Client: The target is methylated-DNA--[protein]-cysteine S-methyltransferase from Veillonellaceae.

Target sequence: MYYWTSYASPLGEMTLAATDTLLLGVWFVGQKHYFGTYKQEDFQVGANAVLQKGVRWLDDYFSGRQPGPWQVPINPAGTMFRRRVWQTLCQIPYGRTQTYAGLADLLQNATGTVVSPQAVGAAVGCNPLAIIIPCHRVIGTGGALGGYAAGTERKRRLLYSEGVDARRLK

Starting minibinder: MLKLFKEVFLSSEDLEEFYEFVLDFYEKYGEEELDKVFEDVPDEDIYIYMNVKSFISWYKRERRRR

Predicted starting complex, target first:
């Protein structure tokens, strides 16, 4: 059985979606790729233990604590390549950033295959677990924000809340 | 060994037992051996590895801060 619930965040309304045991998605309402490959009407409005863990995670994050993505059982749907990108994103610490090229290098070192920053950027944009999989921590060279599925203003505010120096972002 | 990681993951209600198991493995055999456990993981189970790598990344960071 699949469930969704709402969450009122400081950056706008969010939706969490889960099975009985696995968190499938976290989105800002109105963002790109909302519900990903799922249809929201296939989910019931409700609560379960996984959704409660996701809500707790967001409460901790927005209160200034540094919860890690490992604290909720996540299962983001995507191709093998997308899942590898998202796995690598989960290793970027709170308050730190990585470039698209840096991620490509990390993936190349891990897989032994050539990885383009463009392919990485496309996968980063399809992240179905806003904040928990920290795609907001990926920026361009020289501090360029790049894109964000929920809008670049939210990306900037997330980074500021994590203590990223505003002078580095442009 | 993949079967055992999956069994412990699915049987852990709050993930605490799973991460105690993961940590015991990591301390004994290291990250390279841990990565080998998941080398041929089926697509449907790769999320378990995502949770494992996220935890180990956090653990390494916390250990460095101590």
């Amino acid at each position: 059985m699949y469930y969704w619930t709402s969450y009122a965040s400081p950056l706008g309304e969010m939706t969490l979606a889960a099975t009985d045991t696995l968190l499938l998605g976290v989105w800002f309402v109105g963002q790109k790729h909302y519900f990903g490959t799922y249809k929201q009407e296939d989910f019931q409005v409700g609560a379960n233990a996984v959704l409660q863990k996701g809500v707790r995670w967001l409460d901790d994050y927005f209160s200034g604590r540094q919860p890690g993505p490992w604290q909720v059982p996540i299962n983001p749907a995507g191709t093998m390549f997308r899942r590898r990108v998202w796995q690598t994103l989960c290793q970027i610490p709170y308050g730190r950033t990585q470039t698209y090229a840096g991620l490509a290098d990390l993936l190349q070192n891990a897989t032994g295959t050539v990885v383009s920053p463009q392919a990485v950027g496309a996968a980063v944009g399809c992240n179905p677990l806003a904040i928990i999989i920290p795609c907001h921590r990926v920026i361009g060279t020289g501090g360029a924000l790049g894109g964000y599925a929920a809008g670049t203003e939210r990306k900037r505010r997330l980074l500021y809340s994590e203590g990223v120096d505003a002078r580095r972002l442009k | 060994m993949l079967k055992l990681f999956k069994e412990v993951f699915l049987s852990s209600e709050d993930l605490e037992e799973f991460y105690e198991f993961v940590l015991d493995f990591y301390e004994k055999y290291g990250e390279e051996e841990l990565d080998k456990v998941f080398e041929d993981v089926p697509d449907e189970d790769i999320y378990i590895y995502m949770n494992v790598k996220s935890f180990i990344s956090w653990y390494k960071r916390e250990r460095r801060r101590r």

Consultant: All structures and outcomes here are computed predictions rather than measurements, and real binding may differ.

Client: Suppose I46F were present. Would the design become a poorer binder?

Consultant: No, a far better one is predicted, and it becomes the running best. In the binder's fourth helix, Ile46 rests against the target's Met80 and Arg83. Phenylalanine also reaches Arg84 and Gln87, its broad ring probably covering these long side chains better. The gain comes despite binder Ser54 losing its hydrogen bond to the target's Trp70 backbone.

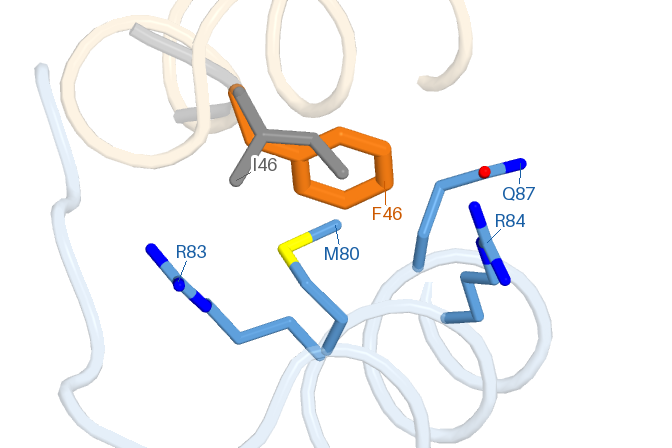
I46F, with the old side chain gray, the new one orange, and target Met80, Arg83, Arg84 and Gln87 blue. Here and below, any dashes link polar atoms that lie close in one sampled model; only those that persist from model to model count as bonds in the text.

Client: Does Y47H make the running best stickier?

Consultant: No, it is modelled as about equally sticky and is set aside. Histidine, another polar ring, keeps tyrosine's contacts with the target's loop residues Leu22 and Asn75.

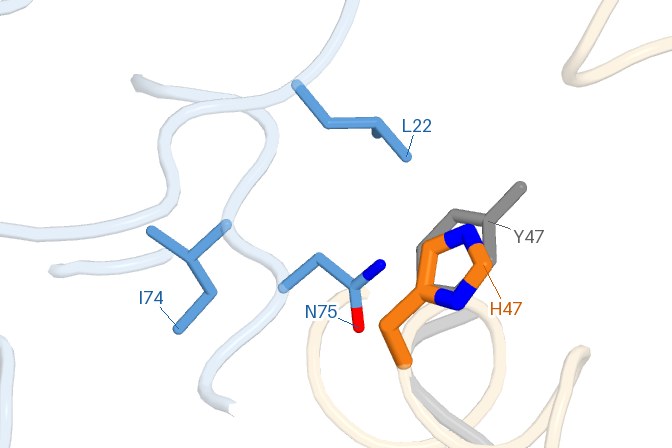
Y47H beside target Leu22, Ile74 and Asn75.

Client: If the binder carried K53L, would it lose grip?

Consultant: No, its predicted grip stays about the same, so lysine remains. Either side chain lies against target Gln87, suggesting the charge matters little. Binder Ser57 gains a hydrogen bond to target Gln91, without evident benefit.

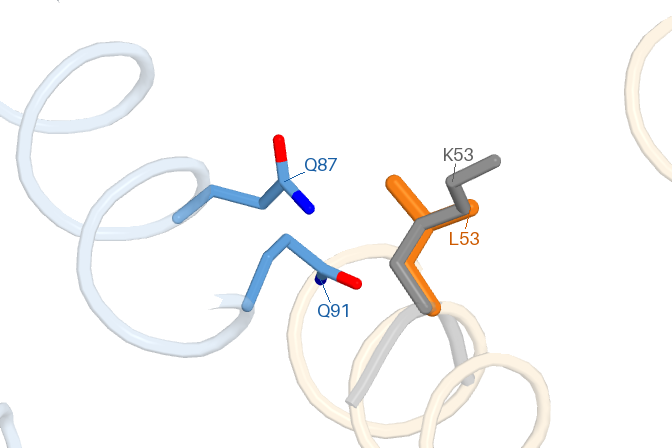
K53L with target Gln87 and Gln91.

Client: Would W58R make it a poorer binder?

Consultant: Yes, a poorer one is expected, so Trp58 stays. Arginine still meets target Trp70, but binder Phe55 loses its contact there, while binder Leu15 gains target Gln71 and Val72. An aromatic face probably suits Trp70 better than a flexible, charged chain.

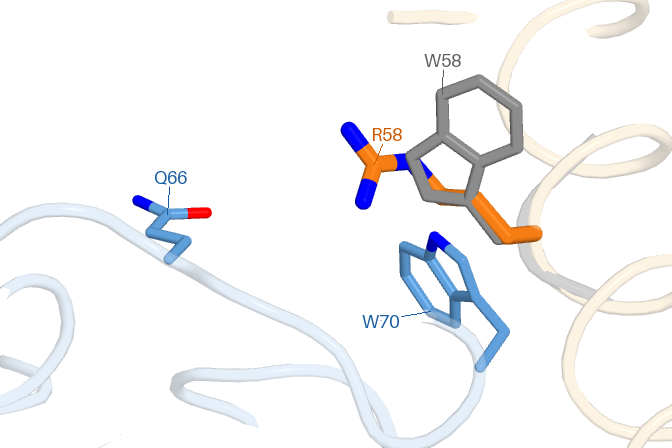
W58R near target Gln66 and Trp70.

Client: Does F46W make it stickier?

Consultant: No, about equally sticky by prediction, and Phe46 is kept. Tryptophan touches the same target residues, and binder Met50 picks up target Ile74. Phenylalanine seems large enough for this patch.

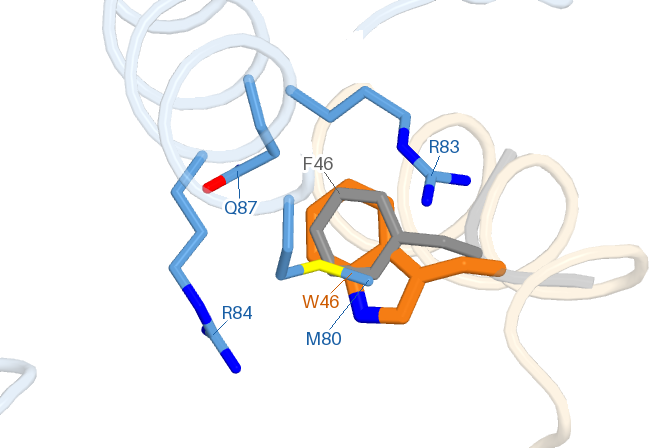
F46W with target Met80, Arg83, Arg84 and Gln87.

Client: If the D43E variant were made, would it lose grip?

Consultant: No, its computed grip is much the same, so the running best stands. Both acidic residues touch target Met80 and hydrogen-bond through their backbone to target Arg83. The extra length finds nothing new.

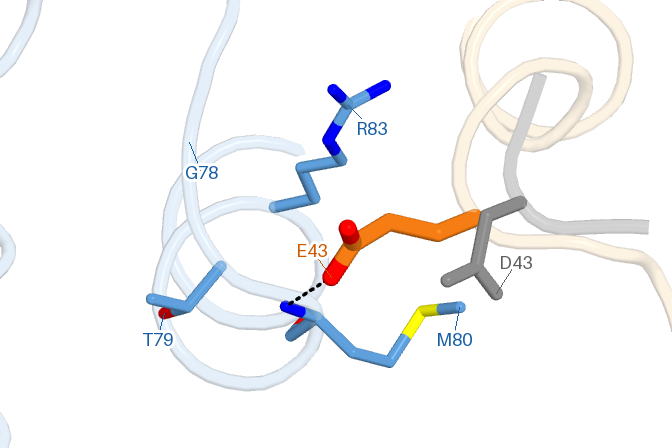
D43E beside target Gly78, Thr79, Met80 and Arg83.

Client: Suppose M50N were present. Would binding be poorer?

Consultant: Yes, poorer in the prediction, so methionine stays. From the middle of the fourth helix, Met50 reaches the target's Pro76, Trp86 and Gln87. Asparagine retains only Gln87, and is probably too short and polar for the hydrophobic surface beyond.

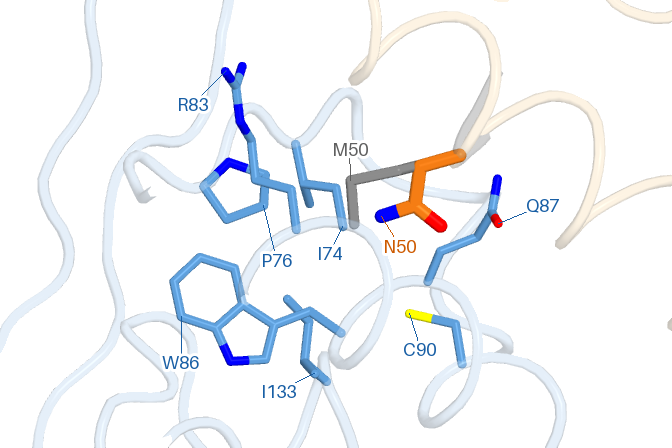
M50N with target residues including Pro76, Trp86 and Gln87.

Client: Does S54N make the binder stickier?

Consultant: Yes, it is predicted to be stickier, and S54N joins I46F in the running best. Serine touches only target Trp70, whereas asparagine also reaches Pro69 and Cys90, plausibly filling spare room while staying polar. Elsewhere, binder Leu15 gains target Val72, and binder Ser57 hydrogen-bonds to target Gln91.

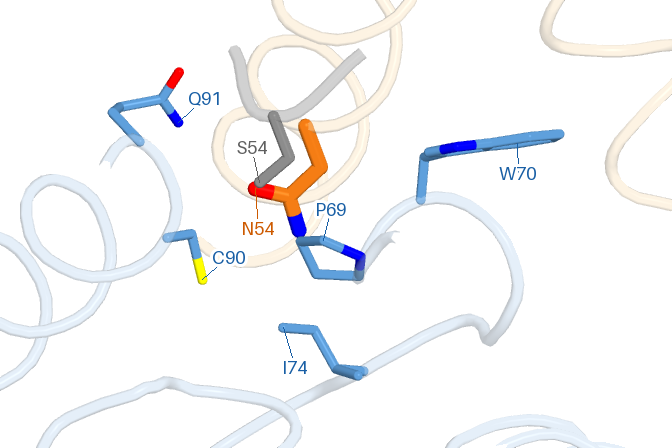
S54N amid target Pro69, Trp70, Ile74, Cys90 and Gln91.

Client: Would a D43V variant lose grip?

Consultant: No, its modelled grip tightens, and the substitution is carried forward. Valine keeps aspartate's contact with target Met80 and its backbone hydrogen bond to Arg83, and now also nestles against that arginine. Since glutamate changes little, nonpolar packing seems more useful here than negative charge, even beside a positive residue.

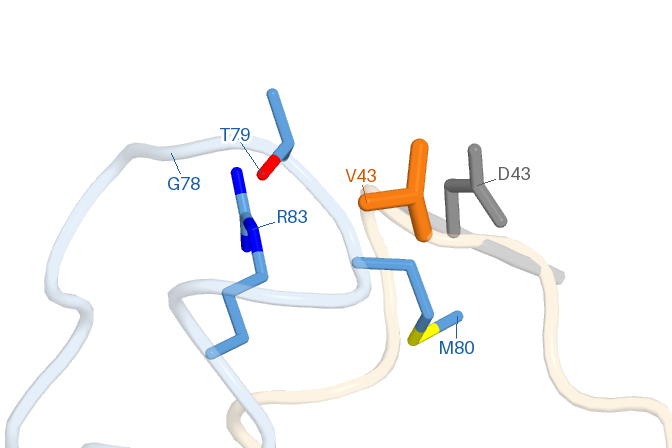
D43V beside target Gly78, Thr79, Met80 and Arg83.

Client: With Y47I, would it become a poorer binder?

Consultant: Yes, a far poorer one is predicted, so Tyr47 stays. Isoleucine keeps target Asn75 but trades Leu22 for Arg83. A branched aliphatic chain apparently cannot bridge these loop residues as tyrosine and histidine do.

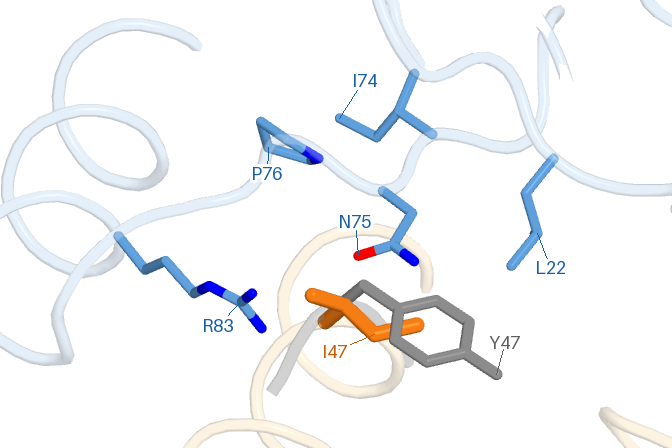
Y47I with target Leu22, Ile74, Asn75, Pro76 and Arg83.

Client: Does L15I make it stickier?

Consultant: No, it is expected to be about equally sticky, and leucine remains. In the second helix, Leu15 covers target Gln71, Val72 and Pro73, while isoleucine keeps only Pro73. Gains elsewhere may compensate: binder Glu16 forms a salt bridge with target Lys53, and binder Met50 and Asn51 meet target Ile74 and Pro73, respectively.

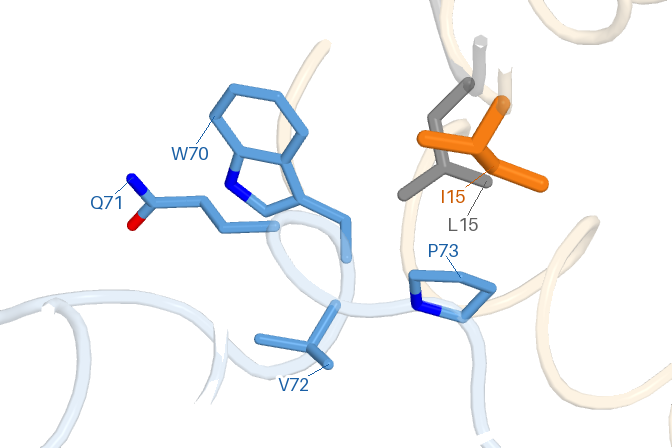
L15I alongside target Trp70, Gln71, Val72 and Pro73.

Client: If the Y47F variant were made, would its grip loosen?

Consultant: Yes, its predicted grip loosens greatly, and it is dropped. Without the hydroxyl, the ring leaves target Leu22, keeps Asn75, and meets Ile74, Pro76, Trp86, Gln87 and Ile133. Wider contact alone cannot explain the decline. Given histidine's result, a polar group may help keep the ring near Leu22.

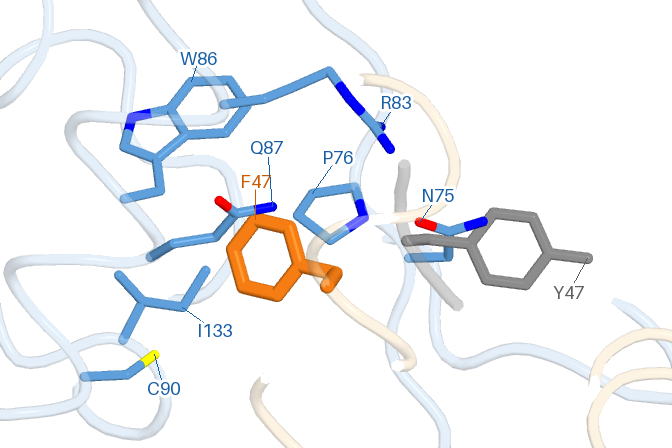
Y47F with target residues including Asn75, Pro76, Trp86 and Ile133.

Client: Suppose R61L were present. Would it bind more poorly?

Consultant: No, about as well as before in the model, and the running best is unchanged. Late in the fourth helix, Arg61 touches target Pro93 and hydrogen-bonds to the Gln91 backbone. Leucine makes no lasting contact, so those interactions appear dispensable.

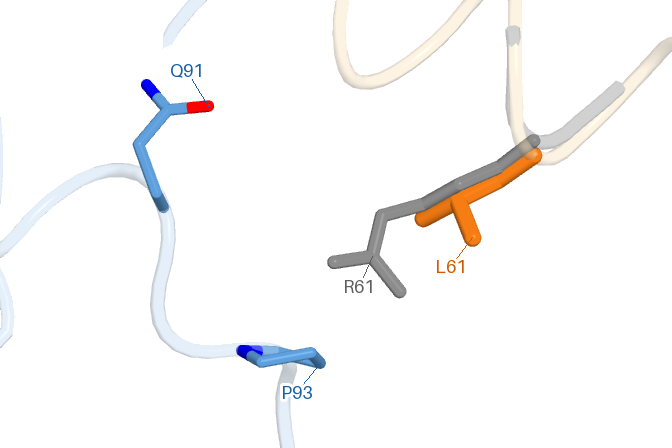
R61L near target Gln91 and Pro93.

Client: Does Y47V make it stickier?

Consultant: No, far less sticky by prediction, so tyrosine is retained. Valine holds only target Asn75. Like isoleucine and phenylalanine, it lacks a polar group and loses target Leu22, which supports the idea that this bridge matters.

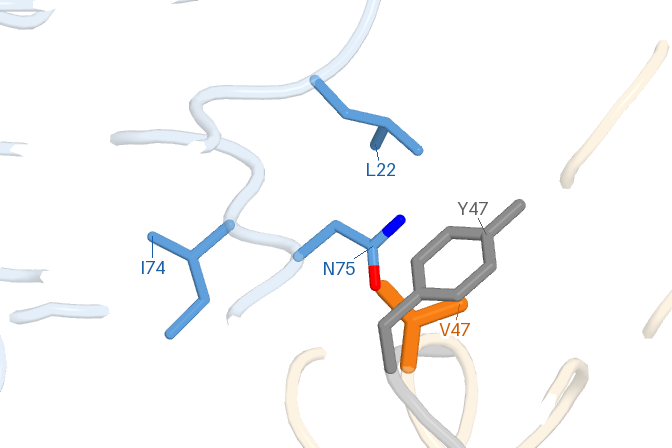
Y47V beside target Leu22, Ile74 and Asn75.

Client: Would the S57A variant lose grip?

Consultant: No, its expected grip hardly changes, and serine stays. Alanine gives up the hydrogen bond to target Gln91 and only grazes that residue. The bond may be worth little because water can satisfy the same groups.

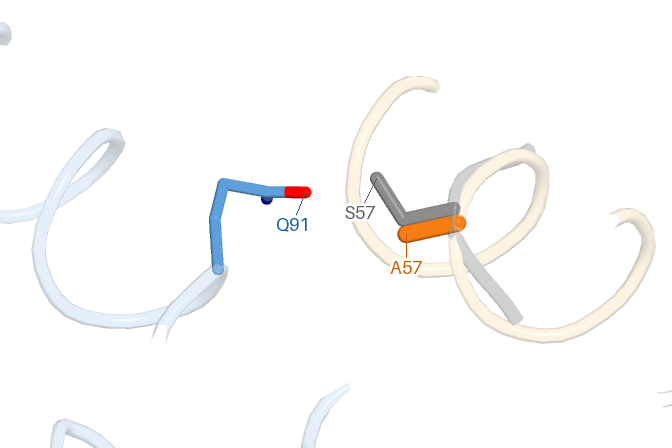
S57A next to target Gln91.

Client: Suppose F55E were present. Would it be a poorer binder?

Consultant: Yes, a far poorer one is predicted, and it is not kept. Phe55 only brushes target Trp70 in the running best, yet the glutamate variant cannot be placed reliably on the target. Direct contacts don't explain this. Perhaps the ring supports the binder's own fold, which a charge would disturb.

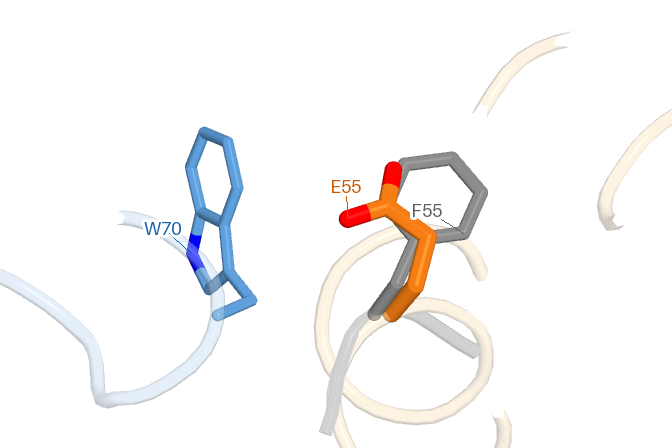
F55E laid onto the running best's pose, near target Trp70.

Client: Which design is best overall?

Consultant: The one combining D43V, I46F and S54N. It is predicted to bind far better than the start, with a confidently modelled interface.

Its sequence: MLKLFKEVFLSSEDLEEFYEFVLDFYEKYGEEELDKVFEDVPVEDFYIYMNVKNFISWYKRERRRR

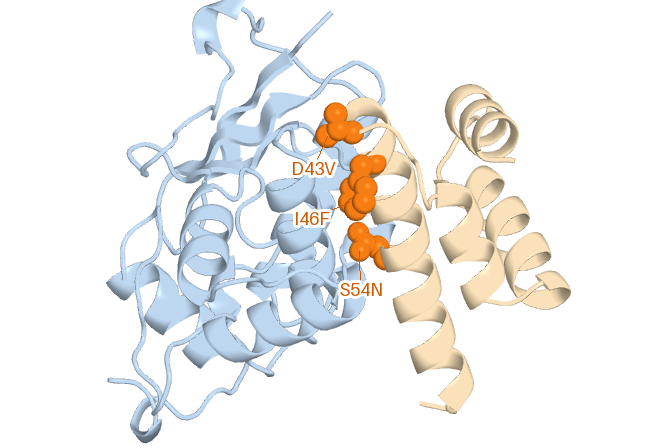
The whole final complex, with the target pale blue, the binder pale orange, and side chains that differ from the start as orange spheres.

Client: What does this target want from a binder?

Consultant: The predictions favor an interface carried mainly by the binder's fourth helix. Against the target's Met80 and Arg83, they prefer a compact nonpolar residue at 43 and an aromatic ring at 46. Position 47 suits a polar ring spanning target Leu22 and Asn75, and 50 a long hydrophobic chain reaching target Pro76 and Trp86. Around target Trp70, they favor asparagine at 54, phenylalanine at 55 and tryptophan at 58.

Binder positions 15, 53, 57 and 61 tolerate the substitutions tried. The changes to avoid, by these predictions, are a purely nonpolar residue at 47, a short polar one at 50, glutamate at 55 and arginine at 58.